# Fitting a helical minibinder to a core-binding domain

A proline is the landmark of this site, its ring forming a small nonpolar knob on a largely helical surface. The target is a core-binding (CB) domain-containing protein from Pandoraea oxalativorans, possibly just one domain of it.

Target sequence: MQIGTRWRAQVRREGKSISKTFRTKAQASTWAREIEVAVDEGRNLDKVSAKTLVPSIIAHYRVLREESKRPVREKSTEDYTLKQLAEHFNGVTIAELTPKTLVKFAQARHRAGAGAATVNMDISKLGTVLRHTASFLGVSEIPCSRRG

Starting binder, 93 residues: SDAVELIETIIAMLDFLRFLLSSKDFQSILSRLKARARREGGGDEEAIREIREVFRATARDFRRANGEEEDDEEDRRFAAIFKEIFLRLILPD

The predicted pose of the binder on its target:
């Protein structure tokens, strides 16, 4: 990984690629590991909970679309949106979706040149992913002993 | 259940953020702040006041559109949280 004082992380899974640049090698390595774990967990997701990672629920949403024979088409607008959400919310759990993290996302998209309609569509997609996947899989409580 | 309530709350917050972002007044204020920040590197005091009012009015409209009772305290609290965070993200200090 190159570049003056910057380090690029890239994650490839099943012909799909997500990348981001960081100031340190450690940051880049941690980011890549986190996204890889989230994608793997998402493919095997049983239930949605407060500890479920946002990239995991997105990955499972893609699985549900495949199973209903309506796959998210590669390089479509929807595919790009899902990648943007997974990249931005990497390492972020459902419980950590707060006004602050949501506003930070909207501003990051806006600063990157996305107009209000585009950011609105991004936020709508996150809601759809959450609602659809949680309804299909069901929701489980935060892991804590119910009998202990 | 706590987990179900959490997810429903997050979805409601997403819907509010969408409602806010679709507001013409908010879009106009955001455009002015962005343009001004490019020229002057600072925020417009009047625009900051305007965005505060838009957040509050938008929170009220959102809750009304969802059939919720009017609750000025909740509307102000909700709007203040988003406004404060939003201003810190787009306006340099």

All structures and binding verdicts here come from computation rather than experiment. The binder meets the target mainly through helices 1 and 4. Each trial applies two binder mutations to the best design so far, called the working design.

## Trial 1: alanine in place of Ser1, tryptophan in place of Phe86

Ser1, at the binder's tip, hydrogen-bonds to target Glu141, while Phe86 in helix 4 rests on target Val103. For predicted binding, the pair is inconsequential and is dropped. Ala1 cannot make the side-chain hydrogen bond, and Trp86 still meets only Val103, so the larger ring apparently adds little.

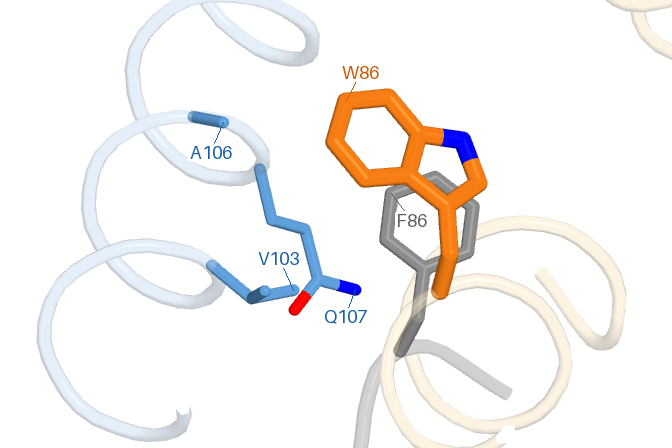
Tryptophan in place of Phe86 near Val103, Ala106 and Gln107, with the old side chain gray, the new one orange and target residues blue. Throughout, dashed lines are the polar contacts of just the one model drawn; the text counts only contacts that most of the models share.

## Trial 2: serine in place of Phe86, glutamine in place of Leu89

Both helix 4 residues touch target Val103, and Leu89 also reaches target Gln107. The mutations yield a binder predicted to grip about as firmly as the working design, which stays. Ser86 loses steady contact, and Gln89 only grazes the target's Gln107, His110 and Arg111. The original packing here seems to contribute little.

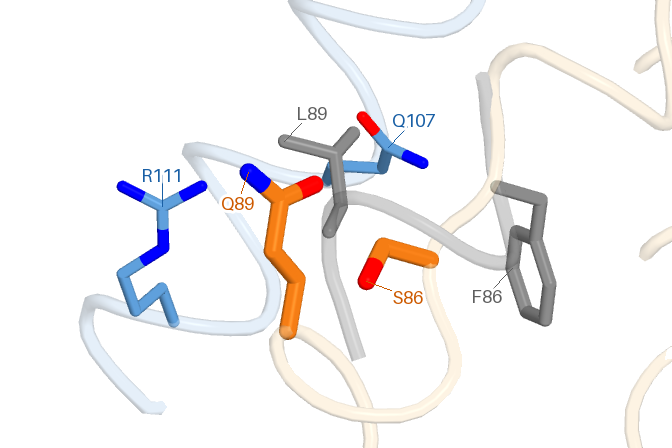
Glutamine in place of Leu89 and serine in place of Phe86 near target Gln107 and Arg111, with the old binder overlaid on the new pose.

## Trial 3: leucine in place of Ala3, glutamine in place of Asp93

Neither Ala3, early in helix 1, nor the terminal Asp93 has steady target contact. Were the binder to take on both mutations, the predicted result would be better binding, so both are carried forward. Leu3 reaches the target's Val48, Ser49, Ala50 and Leu137, while Gln93 finds no partner. Covering that mostly nonpolar patch is the likelier explanation, though a negative charge also disappears.

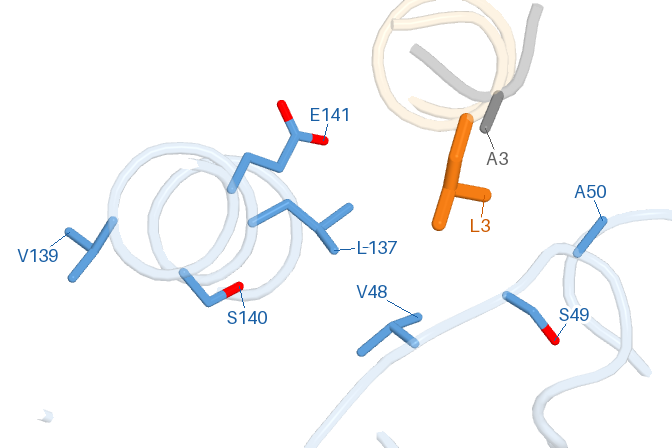
Leucine in place of Ala3 near target Val48, Ser49, Ala50 and Leu137.

## Trial 4: phenylalanine in place of Leu3, leucine in place of Ile10

Leu3 covers its new patch, and Ile10, further along helix 1, nestles against the target's Ile94, Leu97 and Leu130. When you make both mutations, predicted affinity falls sharply, and they are discarded. The complex is too uncertain to read contacts from. Both replacements are hydrophobic, so shape may be the trouble, but either could be responsible.

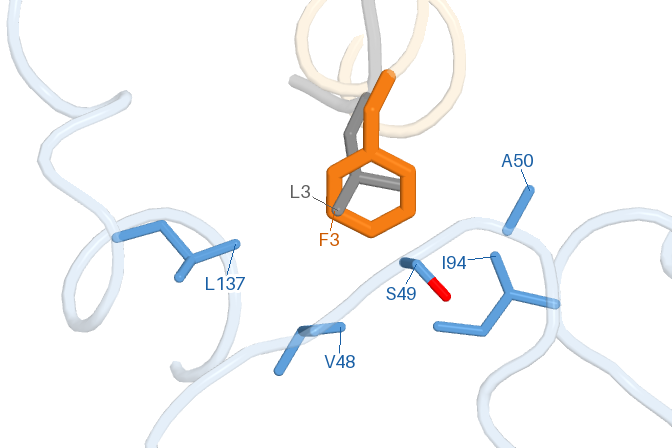
Phenylalanine in place of Leu3 near target Val48, Ser49, Ala50, Ile94 and Leu137.

## Trial 5: serine in place of Leu17, isoleucine in place of Phe82

Leu17 in helix 1 lies against target Leu102 and Ile123, and Phe82 in helix 4 covers target Pro99 and Val103. For predicted binding, this combination is very harmful and is rejected. Again, no reliable arrangement emerges. Shrinking two neighboring hydrophobic contacts, and making one polar, plausibly hollows out the interface.

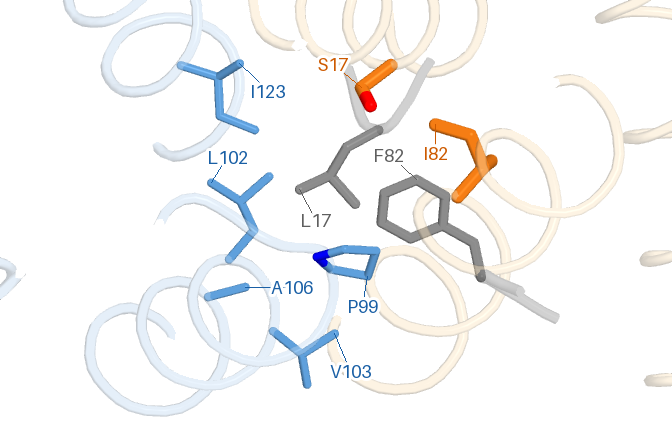
Serine in place of Leu17 and isoleucine in place of Phe82 near target Pro99, Leu102, Val103 and Ile123.

## Trial 6: glycine in place of Ile81, glutamine in place of Arg88

In helix 4, Ile81 leans on target Pro99, while Arg88 has no steady partner. The mutations yield a binder predicted to grip more firmly, and it becomes the working design. Gly81 hardly reaches Pro99, and Gln88 stays off the target. Binder Ile85 also loses Pro99, and binder Asp15 loses its salt bridge to target Arg131. These contacts do not explain the gain.

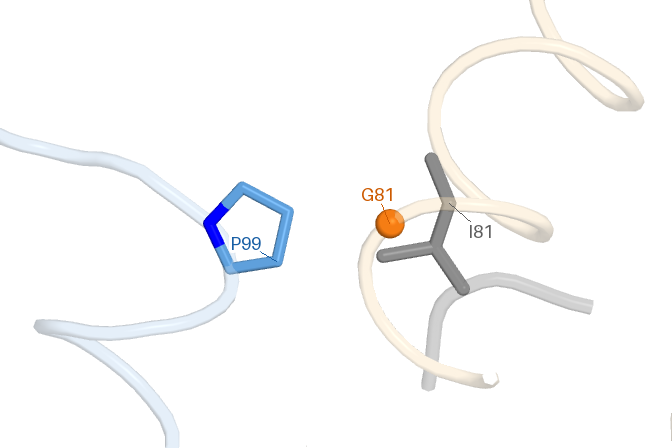
Glycine in place of Ile81 beside target Pro99.

## Trial 7: phenylalanine in place of Ile51, phenylalanine in place of Leu89

Ile51 in helix 3 makes no steady target contact, and Leu89 now touches only target Gln107. With both mutations, the predicted result is a large improvement in binding, and both are kept. Phe89 spans the target's Val103 and Gln107, binder Met13 packs against target Leu102, and the Asp15 salt bridge returns. The broad ring may seat helix 4 better, although Phe51, still off the interface, could help through the binder's fold.

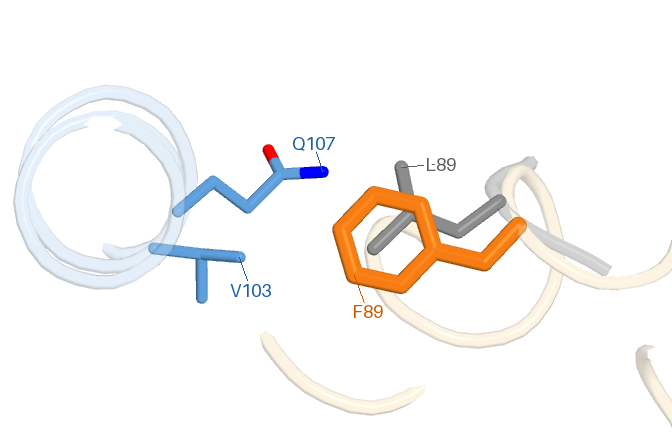
Phenylalanine in place of Leu89 near target Val103 and Gln107.

## Trial 8: tyrosine in place of Arg18, tyrosine in place of Phe82

Arg18 in helix 1 hydrogen-bonds to target Asn120 and lies along target Ile123 and Ser124. Phe82 covers target Pro99 and Val103. When you put in both tyrosines, predicted affinity holds, and the working design stays. Tyr82 keeps both contacts, presumably because the ring survives. Tyr18 loses Ile123 and the hydrogen bond, but binder Ser22 now bonds to Asn120, perhaps compensating.

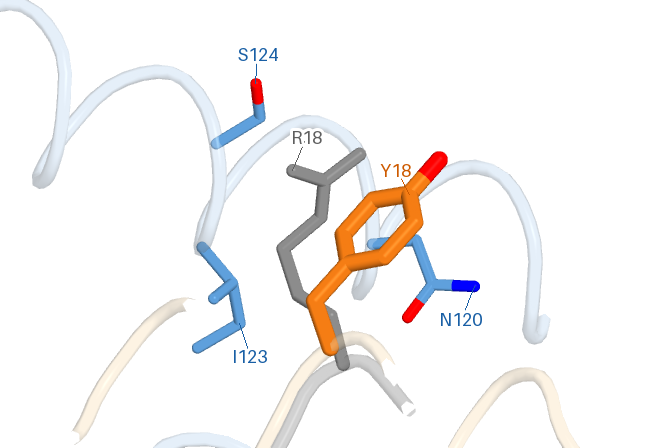
Tyrosine in place of Arg18 near target Asn120, Ile123 and Ser124.

## Trial 9: alanine in place of Ile29, valine in place of Phe82

Ile29 in helix 2 has no steady target contact, whereas Phe82 sits on target Pro99 and Val103. For predicted binding, the pair is severely harmful and is dropped. Val82 merely brushes Pro99, and new helix 1 contacts with target Val119 and Asn120 do not rescue the design. Valine is probably too short, though Ala29 might also loosen the fold.

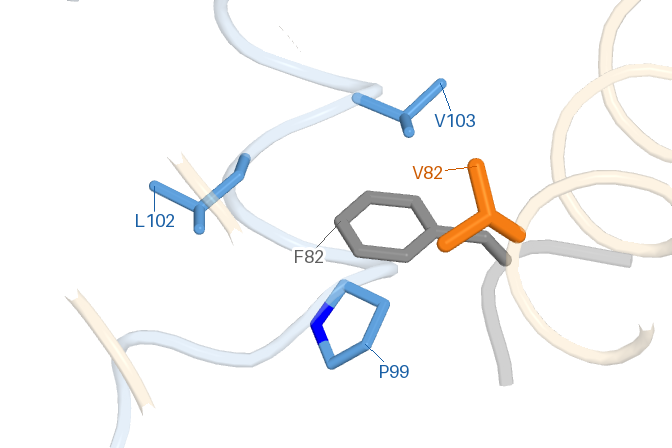
Valine in place of Phe82 near target Pro99, Leu102 and Val103.

## Trial 10: tyrosine in place of Leu3, histidine in place of Ile85

Leu3 touches the target's Val48, Ser49 and Leu137, and Ile85 in helix 4 touches its Lys100 and Val103. This yields a binder predicted to grip about as firmly, so nothing is adopted. His85 keeps both partners, and Tyr3 keeps all but Leu137. Since position 3 accepts a ring here, Leu10 becomes the stronger suspect in trial 4.

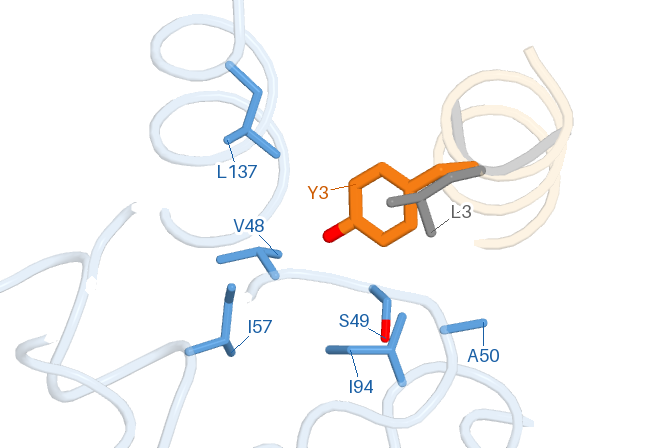
Tyrosine in place of Leu3 near target Val48, Ser49, Ala50 and Leu137.

## Trial 11: phenylalanine in place of Leu21, leucine in place of Pro92

Leu21 in helix 1 skims the target's Ala106, Val119 and Ile123, and Pro92 in the tail has no steady contact. Were the binder to take on both mutations, predicted binding would be essentially unchanged, so neither is kept. Phe21 packs against all three residues, Leu92 stays free, and binder Arg18 shifts to a backbone hydrogen bond with target Asn120. Extra contact at this edge apparently brings no net benefit.

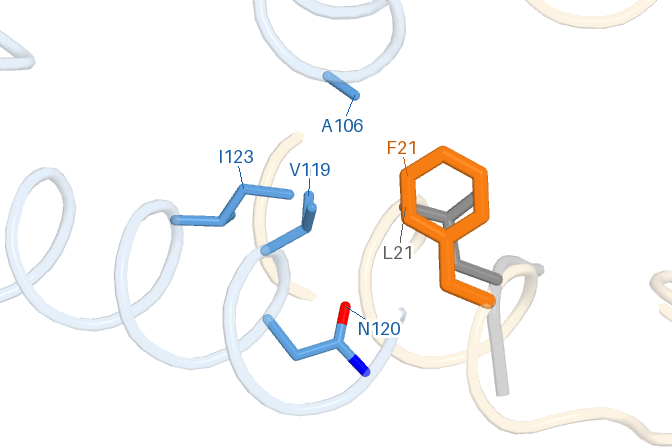
Phenylalanine in place of Leu21 near target Ala106, Val119 and Ile123.

## Trial 12: methionine in place of Arg18, leucine in place of Ile85

Arg18 engages the target's Asn120, Ile123 and Ser124, and Ile85 meets its Lys100 and Val103. When you introduce both mutations, predicted affinity falls, and they are discarded. Met18 keeps the packing but bonds to Asn120 only through backbone, while Leu85 trades Val103 for target Pro99. Losing a polar side chain at 18 or the Val103 contact at 85 could each explain the drop.

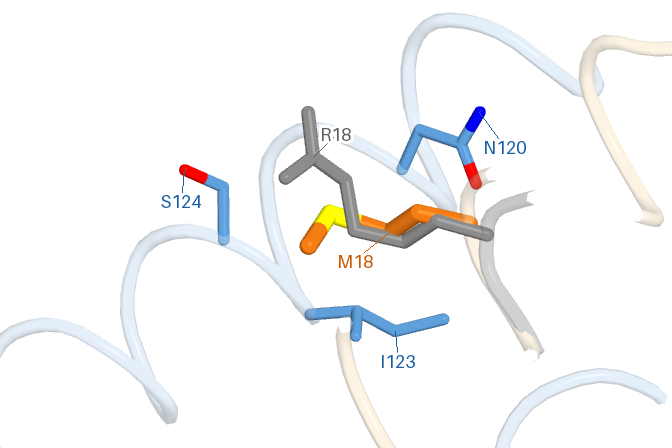
Methionine in place of Arg18 near target Asn120, Ile123 and Ser124.

## Trial 13: lysine in place of Arg18, glutamate in place of Arg49

Arg18 hydrogen-bonds to target Asn120, while Arg49 in helix 3 has no steady partner. For predicted binding, the two mutations make little difference, and the working design stays. Lys18 packs against the target's Asn120, Ile123 and Ser124 and moves its hydrogen bond to Ser124. Glu49 remains off the interface. Lysine's long stem and polar tip seem an adequate substitute.

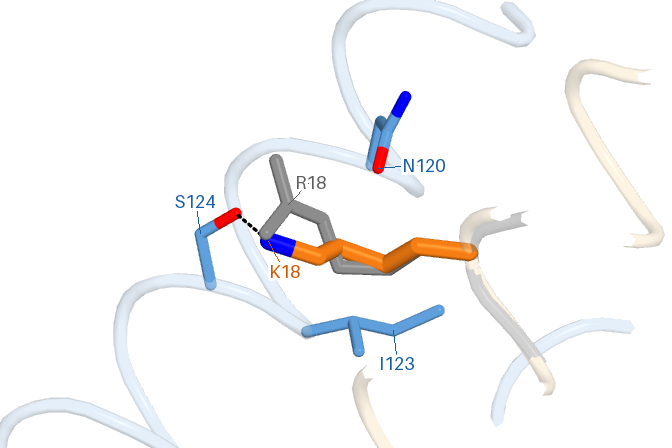
Lysine in place of Arg18 near target Asn120, Ile123 and Ser124.

## Trial 14: methionine in place of Ile11, methionine in place of Phe82

Ile11 in helix 1 contacts the target's Leu130 and Arg131, and Phe82 its Pro99 and Val103. The methionines yield a binder predicted to grip far less firmly, and are rejected. Met11 retains both partners, but Met82 holds neither, and the Asp15 salt bridge disappears. A flexible chain is probably a poor replacement for the flat ring, though Met11 may share the blame.

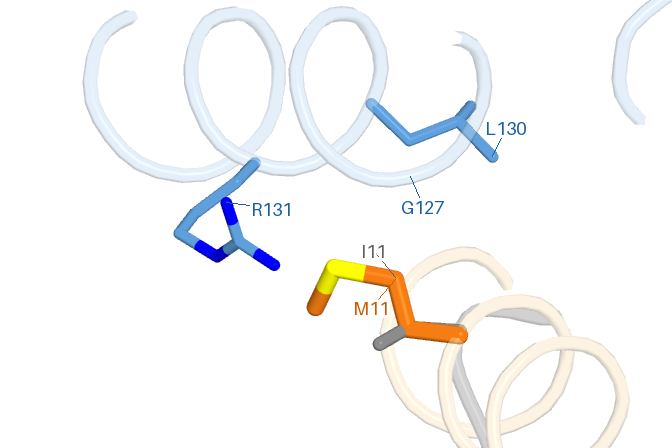
Methionine in place of Ile11 near target Gly127, Leu130 and Arg131.

## Trial 15: arginine in place of Phe78, valine in place of Phe82

Phe78 just grazes target Pro99, one helical turn from Phe82 on target Pro99 and Val103. With both mutations, the predicted result is a large loss of binding, so they are dropped. Neither new residue keeps steady target contact. Every tested loss of the ring at 82 accompanies a steep decline, which implicates that position even though it never changes alone.

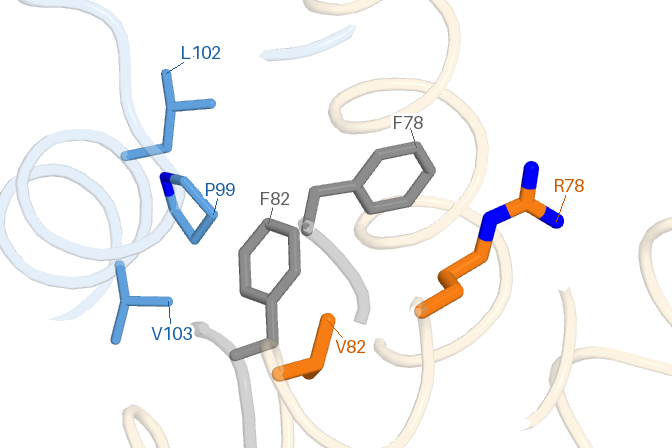
Valine in place of Phe82 and arginine in place of Phe78 near target Pro99, Leu102 and Val103.

## What this target wants

The best design overall comes from trial 7 and carries Leu3, Phe51, Gly81, Gln88, Phe89 and Gln93. Its interface is confidently modelled, and its predicted binding is far better than the starting binder's.

Final binder: SDLVELIETIIAMLDFLRFLLSSKDFQSILSRLKARARREGGGDEEAIREFREVFRATARDFRRANGEEEDDEEDRRFAAGFKEIFLQFILPQ

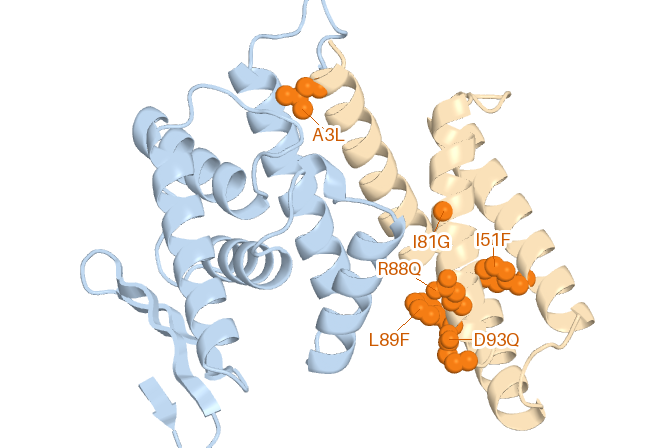
The final complex, with the target pale blue, the binder pale orange and side chains that differ from the start as orange spheres.

The predictions favor a hydrophobic face on helix 1, with binder Ile7, Ile10, Ile11, Leu14 and Leu17 covering the target's Ile94, Leu102, Ile123, Leu126 and Leu130. Leucine at binder position 3 extends that face to target Val48 and Leu137. Alongside it, binder Asp15 pairs with target Arg131, and position 18 suits a large side chain with a polar tip near target Asn120 and Ser124.

On helix 4, the predictions favor an aromatic ring at 82 over target Pro99 and Val103, a residue at 85 that keeps touching Val103, and phenylalanine at 89 against Val103 and Gln107. Position 81 needs no bulk, and extra bulk at 21 or 86 shows no benefit. Above all, they argue against a nonaromatic residue at 82, with leucine at 10 and serine at 17 also suspect, bearing in mind that every mutation is tested with a partner.